# Designing a minibinder against a DUF5329 protein

The surface this binder covers combines a helix rich in basic side chains, neighboring strands with charges of both signs, and a loop bearing a methionine. It belongs to a DUF5329 domain-containing protein from Gammaproteobacteria.

Target sequence: MNKYLMISVMLLISFGARATDNLQQEVTHLLNFVKSSSCIFIRNGDEHSAKDAAKHIQRKYEHYEDDIQTAEQFIELSATKSTMSGDIYHVKCNGVKQTSQGWLTNELYRFRAQQENLQPSNAAG

Starting binder, 66 residues: MTPLEELEEHIKLEGDPDSEAANQALGILQDPGKSDEEKMAALEALAEKYPGSEFSSIFEGFKARL

Computed backbone of the complex, before any changes:
């Protein structure tokens, strides 16, 4: 009779991931997502390639880096709008235009869900 | 930061280094021989030369904030 399953309590202290705990990973993912897309990026009325858009977002990230502690702040400060003109940035993929903020936020949440599924079951620490 | 210094910062952030309009705007803004009035006049002329450019959009936003 094998009634005693030894539950190996590996202390997996999974602190609920705060957005800041994975900033570099999430920013790197989002920049690669932009760079590898087949989309056209629209800012201030001009169209830009994915490669040019990734370079521009990287430049704004570096400028605002001291104010960016979460990927949501990265999106808001680096990829959402022109501060001077007020122009909201857009992306057009396969003829579908949407805001760059919405597009990147959707990918951020998809990426976070994927990362959660790759971890062993979480134990509250 | 002065208004023209703020404009210069935003052109550097949002401009393409290969953009002729952005490069000319930076040249105007960085010219120590121009007064602010002379810089504004040159920037107005530049916006007329490149209508519909990213520079002209940024410059219109800048003027609206003055």
């Amino acid at each position: 009779m094998n009634k005693y399953l030894m539950i190996s309590v590996m202390l997996l202290i999974s602190f609920g991931a705060r957005a800041t705990d994975n900033l570099q990973q999430e920013v790197t993912h989002l920049l690669n997502f932009v760079k590898s897309s087949s989309c056209i990026f629209i800012r201030n009325g001009d169209e830009h390639s994915a490669k040019d858009a990734a370079k521009h977002i990287q430049r704004k990230y570096e400028h605002y880096e001291d104010d960016i502690q979460t990927a949501e702040q990265f999106i808001e400060l680096s990829a959402t709008k022109s501060t001077m003109s007020g122009d909201i940035y857009h992306v057009k993929c396969n003829g579908v235009k949407q805001t760059s903020q919405g597009w990147l936020t959707n990918e951020l949440y998809r990426f976070r869900a994927q990362q959660e599924n790759l971890q062993p079951s979480n134990a509250a620490g | 930061m002065t208004p023209l210094e703020e404009l210069e910062e935003h052109i550097k952030l949002e401009g393409d280094p290969d953009s002729e309009a952005a490069n000319q705007a930076l040249g105007i803004l960085q010219d120590p021989g121009k007064s602010d009035e002379e810089k504004m006049a040159a920037l107005e002329a530049l916006a007329e030369k490149y209508p519909g450019s990213e520079f002209s959009s940024i410059f219109e936003g800048f003027k609206a904030r003055l």

Every structure and outcome here is predicted, not measured.

The binder's first helix meets target R59, K60 and H63, its fourth reaches target R43, N44 and D46, and both touch target M84. Each variant is made from the best design so far, the incumbent, and compared with it. Mutations always refer to the binder.

## E54→A + S57→A + R65→F

What happens with three nonpolar replacements in the fourth helix? The variant scores below the starting design.

Originally, E54 forms a salt bridge with target R43, S57 rests against target N44, and R65 hydrogen-bonds to the target's T83 backbone. The new side chains cannot make those polar bonds, and the variant has no reliable placement.

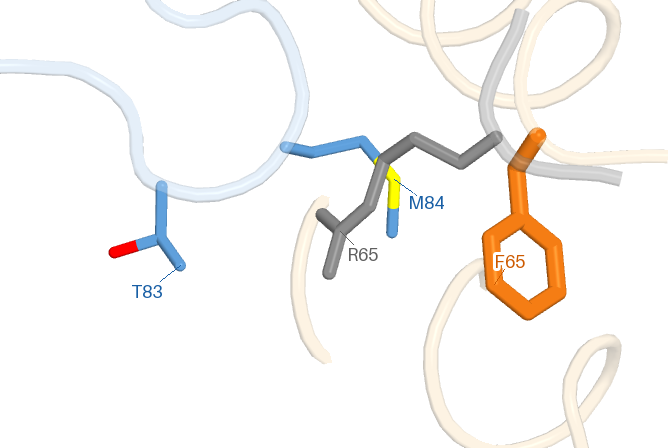
R65→F near target T83 and M84, overlaid on the earlier pose, with the old side chain gray, the new one orange and target residues blue. These views use one predicted model apiece and draw its polar contacts as dashes; the text goes by what most predictions agree on, which may be fewer bonds.

## L13→I

Can an isomer stand in for this first-helix leucine? The mutation is expected to hurt.

L13 lies against target H63, and its backbone hydrogen-bonds to target R59. Isoleucine branches closer to the backbone, which may suit the helix or its packing less well; the docking becomes uncertain.

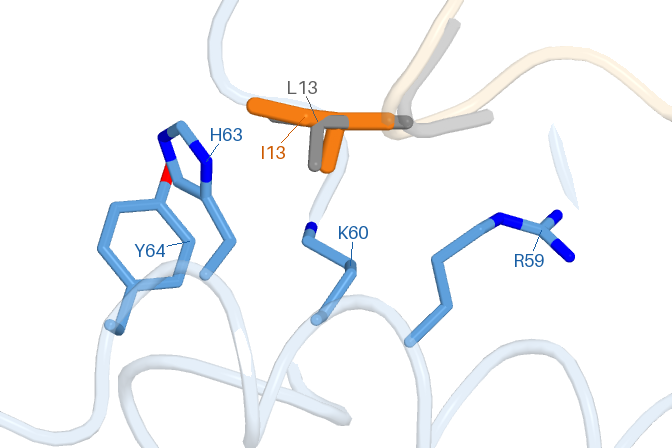
L13→I overlaid on the earlier pose, beside target R59, K60 and H63.

## H10→Q

How does glutamine fare in the first helix? It comes out ahead in the prediction, and this variant becomes the incumbent.

Histidine touches target T83 and M84, while glutamine touches only M84. A flexible side chain may fit more easily than a ring, though the contacts alone do not explain the gain.

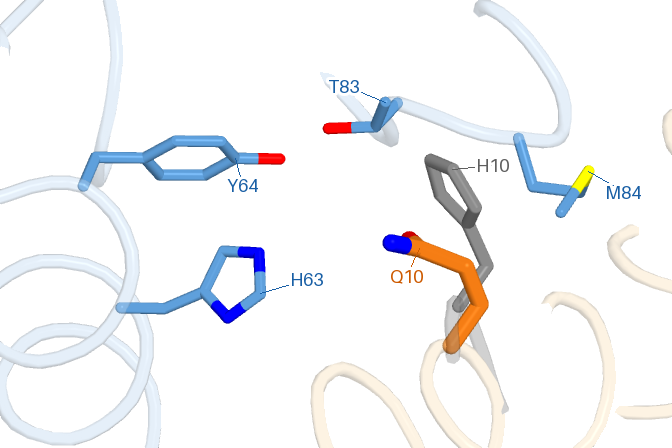
H10→Q with target H63, T83 and M84.

## E6→N + G61→M + R65→Q

What about changing both interface helices together? This variant scores far below the incumbent.

E6 and G61 only graze target M84, while R65 packs against it. Methionine could crowd the space glycine leaves, but no dependable complex emerges to test that idea.

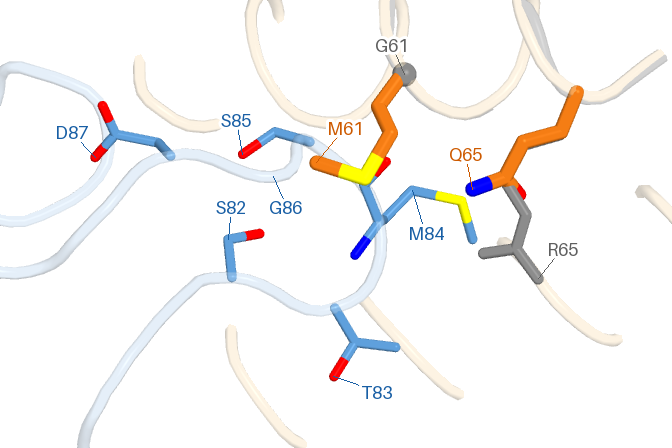
R65→Q and G61→M overlaid on the earlier pose, near target T83, M84 and S85.

## E14→Y + S57→T + I58→V

Does the binder take to an aromatic ring and two modest swaps? It is predicted to bind more weakly.

E14, in the first helix, pairs with target K60 and hydrogen-bonds to target S82. Tyrosine removes that charge, while valine shortens I58, which leans on target M84. Either could contribute, as could threonine, and the pose is unresolved.

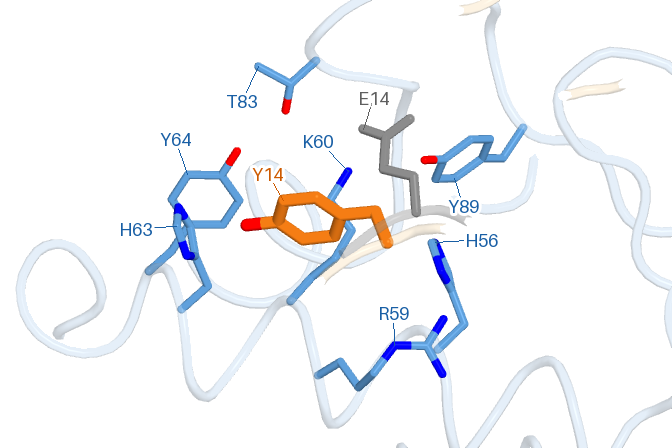
E14→Y overlaid on the earlier pose, among target H56, K60, T83 and Y89.

## E9→K + E14→L + R65→K

How do two lysines and a leucine do? They come out behind in the prediction, with no trustworthy pose.

E9 has no steady partner in the incumbent, and lysine preserves R65's charge. Losing E14's salt bridge to target K60 is the likeliest cause, though it is not isolated.

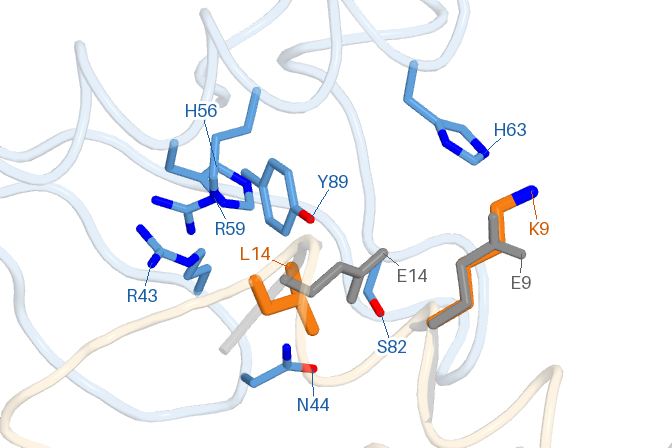
E14→L and E9→K overlaid on the earlier pose, near target R59, H63 and S82.

## E6→Q + Q10→K + S57→A

What if the first helix grows more positive and a serine becomes alanine? The combination is expected to hurt badly.

The incumbent's Q10 touches target M84, and its S57 touches target N44. Extra positive charge may be unwelcome opposite the target's basic helix, but the variant's placement is too uncertain to tell.

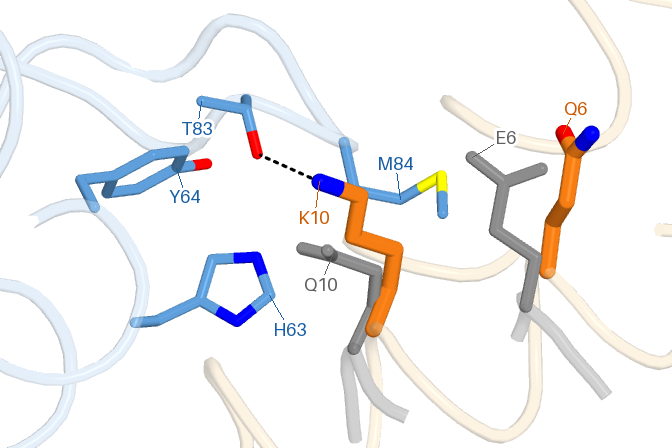
Q10→K and E6→Q with target H63, T83 and M84.

## L13→N + D16→Q + R65→L

Where does this reshuffling of polarity lead? To much weaker predicted binding, without a clear pose.

L13 nestles against target R59, K60 and H63, loop residue D16 touches target H48, and R65 covers target M84. Asparagine probably replaces leucine's hydrophobic packing poorly, although all three mutations may share the blame.

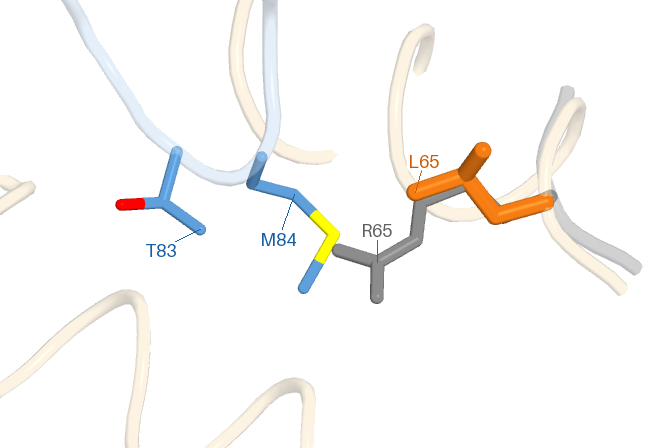
R65→L overlaid on the earlier pose, beside target T83 and M84.

## L7→D + E54→D + S57→M

What do two aspartates and a methionine bring? A variant that scores far below the incumbent and has no settled docking.

L7 hardly reaches target M84, so a charge there might instead disturb the binder's own fold. Meanwhile, the acid paired with target R43 gets shorter, and the residue against target N44 gets bulkier.

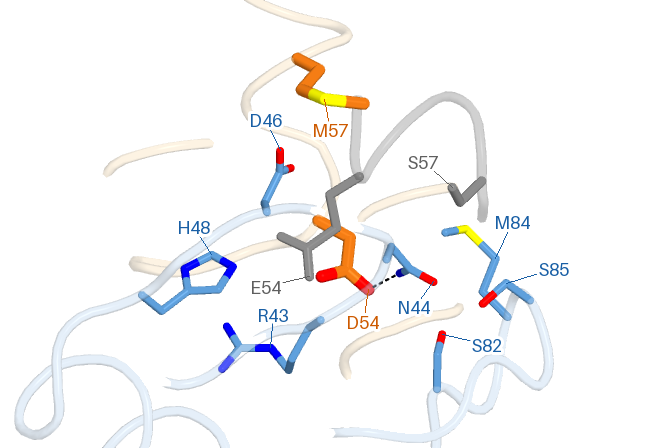
E54→D and S57→M with target R43, N44 and D46.

## E6→K + E9→K + E54→R

Can three acidic positions turn basic? The variant comes out far behind in the prediction.

E6 and E9 make little contact, but arginine at 54 would face target R43 with a like charge. Repulsion plausibly outweighs any attraction to nearby target D46, though the model cannot place this binder with confidence.

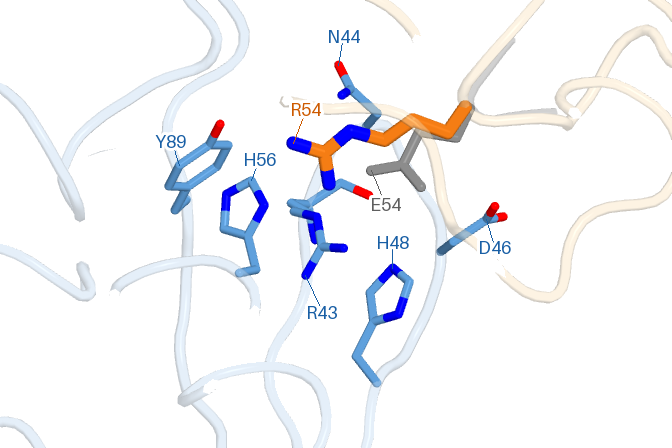
E54→R overlaid on the earlier pose, near target R43, N44 and D46.

## E6→M

How does methionine do near the start of the first helix? It is predicted to bind much more weakly.

E6 only brushes target M84, yet replacing it leaves the pose in doubt. The contacts do not explain so large an effect.

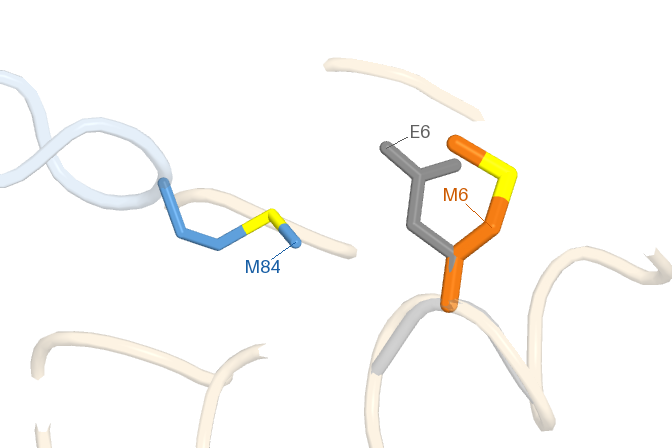
E6→M overlaid on the earlier pose, beside target M84.

## L13→A

Is a methyl group enough here? This mutation is expected to hurt substantially.

Alanine cannot fill leucine's space against target R59, K60 and H63, and no convincing complex forms in the model. Together with the isoleucine result, this suggests that both size and shape matter.

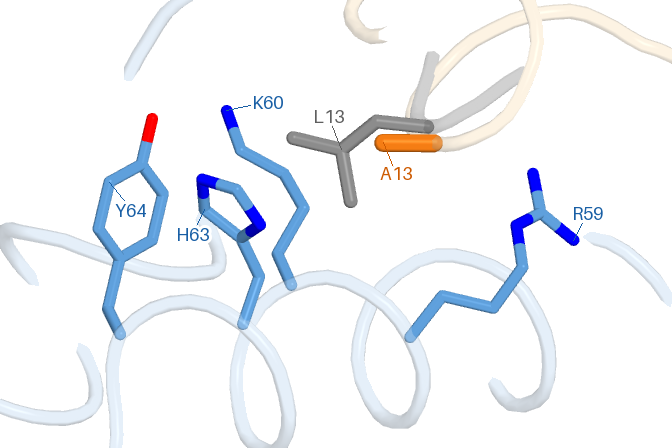
L13→A overlaid on the earlier pose, facing target R59, K60 and H63.

## L7→A

What about trimming the leucine earlier in that helix? The variant scores below the incumbent, and its placement is unreliable.

L7's slight contact with target M84 explains little. The leucine may instead support the binder's own packing.

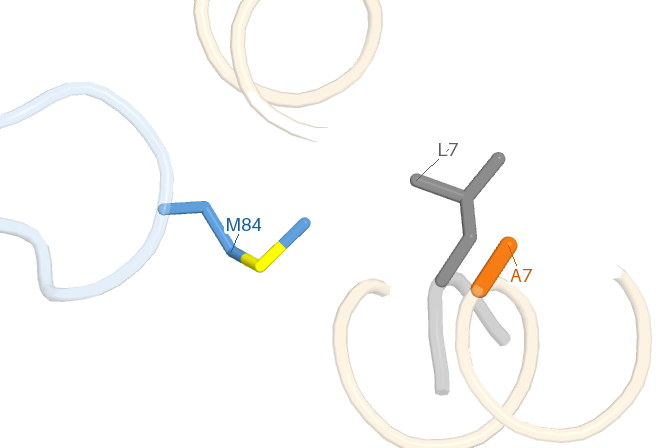
L7→A with target M84.

## G15→L

What does a leucine do in the loop after the first helix? It is predicted to bind much more tightly, making this the new incumbent.

Position 15 keeps its backbone hydrogen bond to target R59 and adds no contact. Its neighbor D16, however, gains salt bridges to target R43 and R59 and a hydrogen bond to target H48. Replacing flexible glycine probably steadies the loop and aims the aspartate at those partners.

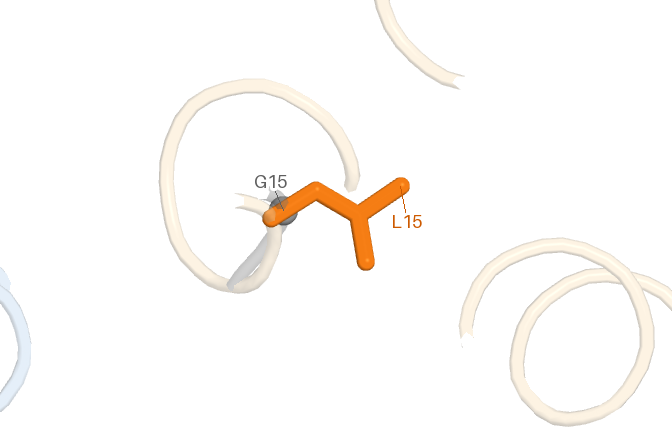
G15→L, with no target residue close enough to be drawn.

## S53→L

Does leucine do anything in the loop before the fourth helix? Predicted binding is about the same, so the incumbent stays.

Serine and leucine both just skim target D46. Elsewhere, E14 loses hydrogen bonds to target S82 and the T83 backbone, with no evident cost.

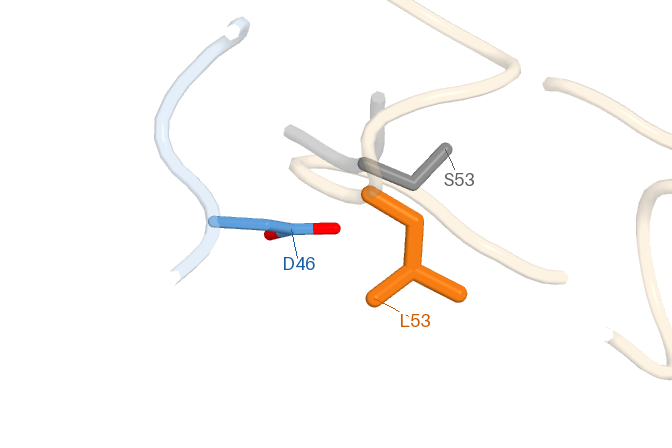
S53→L beside target D46.

## E54→D

How much does one methylene matter in the fourth helix? Removing it is expected to hurt.

Aspartate still touches target N44 and hydrogen-bonds to target H48, but loses the salt bridge to R43 and the hydrogen bond to N44. It apparently lacks the reach, while remaining close to the like charge of target D46. Binder R65 also loses its bond to the target's T83 backbone.

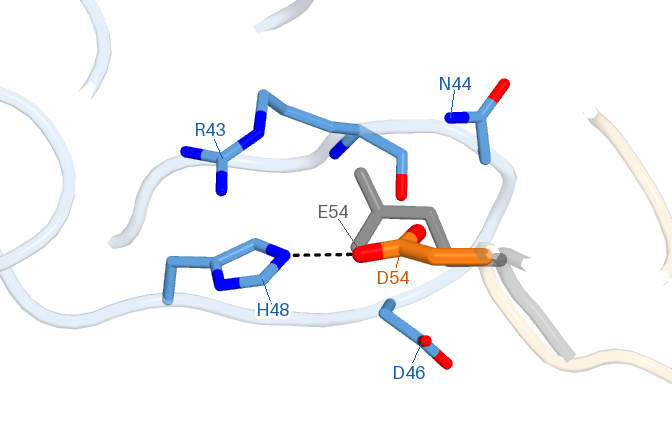
E54→D with target R43, N44, D46 and H48.

## E14→T

Can a small polar residue take this glutamate's place? It comes out far behind in the prediction.

E14 links target K60, S82, T83 and Y89. Threonine is shorter and uncharged, so it probably cannot sustain that network. As in the tyrosine and leucine variants, the docking is left undetermined.

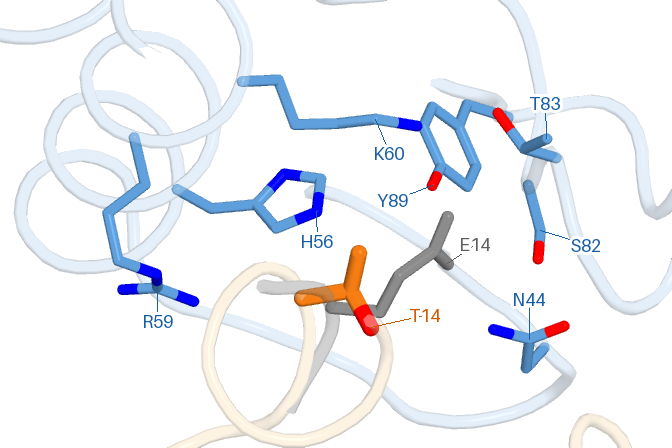
E14→T overlaid on the earlier pose, among target K60, S82, T83 and Y89.

## Q10→D + L15→M + R65→K

What follows from changing both helices and the loop? The variant scores above the incumbent and replaces it.

Each new residue keeps its predecessor's contacts: D10 with target M84, M15 with target R59, and K65 with target T83 and M84. Binder E14 gains hydrogen bonds to target N44 and H56 and packs against Y89, but gives up its T83 backbone bond. Binder E6 and E54 lose packing on target M84 and R43, respectively. Added negative charge may suit this basic surface, but no single mutation can be credited.

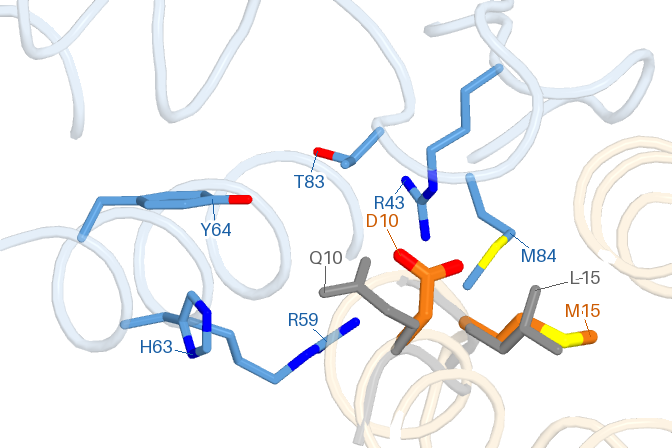
Q10→D and L15→M with target R59, H63, T83 and M84.

## What this target wants

The best design carries H10→D + G15→M + R65→K. It scores far above the start, with a confidently predicted interface.

Final sequence: MTPLEELEEDIKLEMDPDSEAANQALGILQDPGKSDEEKMAALEALAEKYPGSEFSSIFEGFKAKL

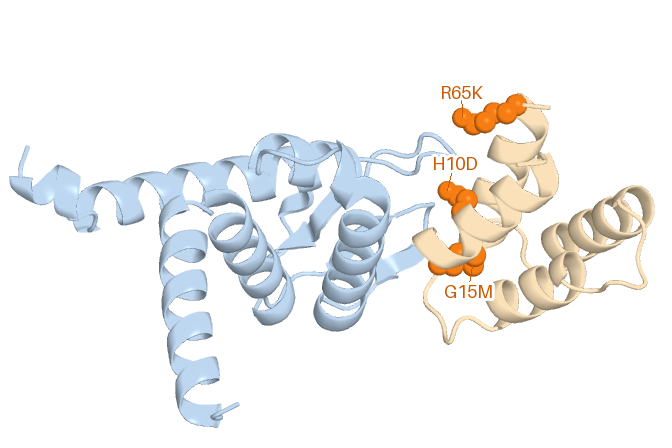
The final complex, with the target pale blue, the binder pale orange and side chains that differ from the start as orange spheres.

The predictions favor three well-placed acids on the binder: E14 for target K60 and its polar neighbors, D16 for target R43 and R59, and the full-length glutamate E54 for target R43 and N44. They favor leucine at 13 against target H63, and leucine or methionine over glycine at 15, apparently to position D16.

Around target M84, the modelled binder offers hydrophobic I58 and F62, glutamine or aspartate at 10, and arginine or lysine at 65, which also bonds to the target's T83 backbone. Small S57 sits against target N44, though it is never changed alone.

The predictions argue against shortening E54, stripping E14 of its charge, or shrinking or reshaping L13. Combinations that add positive charge to the first helix also fare poorly. E6 and L7 are best kept too: both make little contact with the target, yet mutating either alone weakens predicted binding.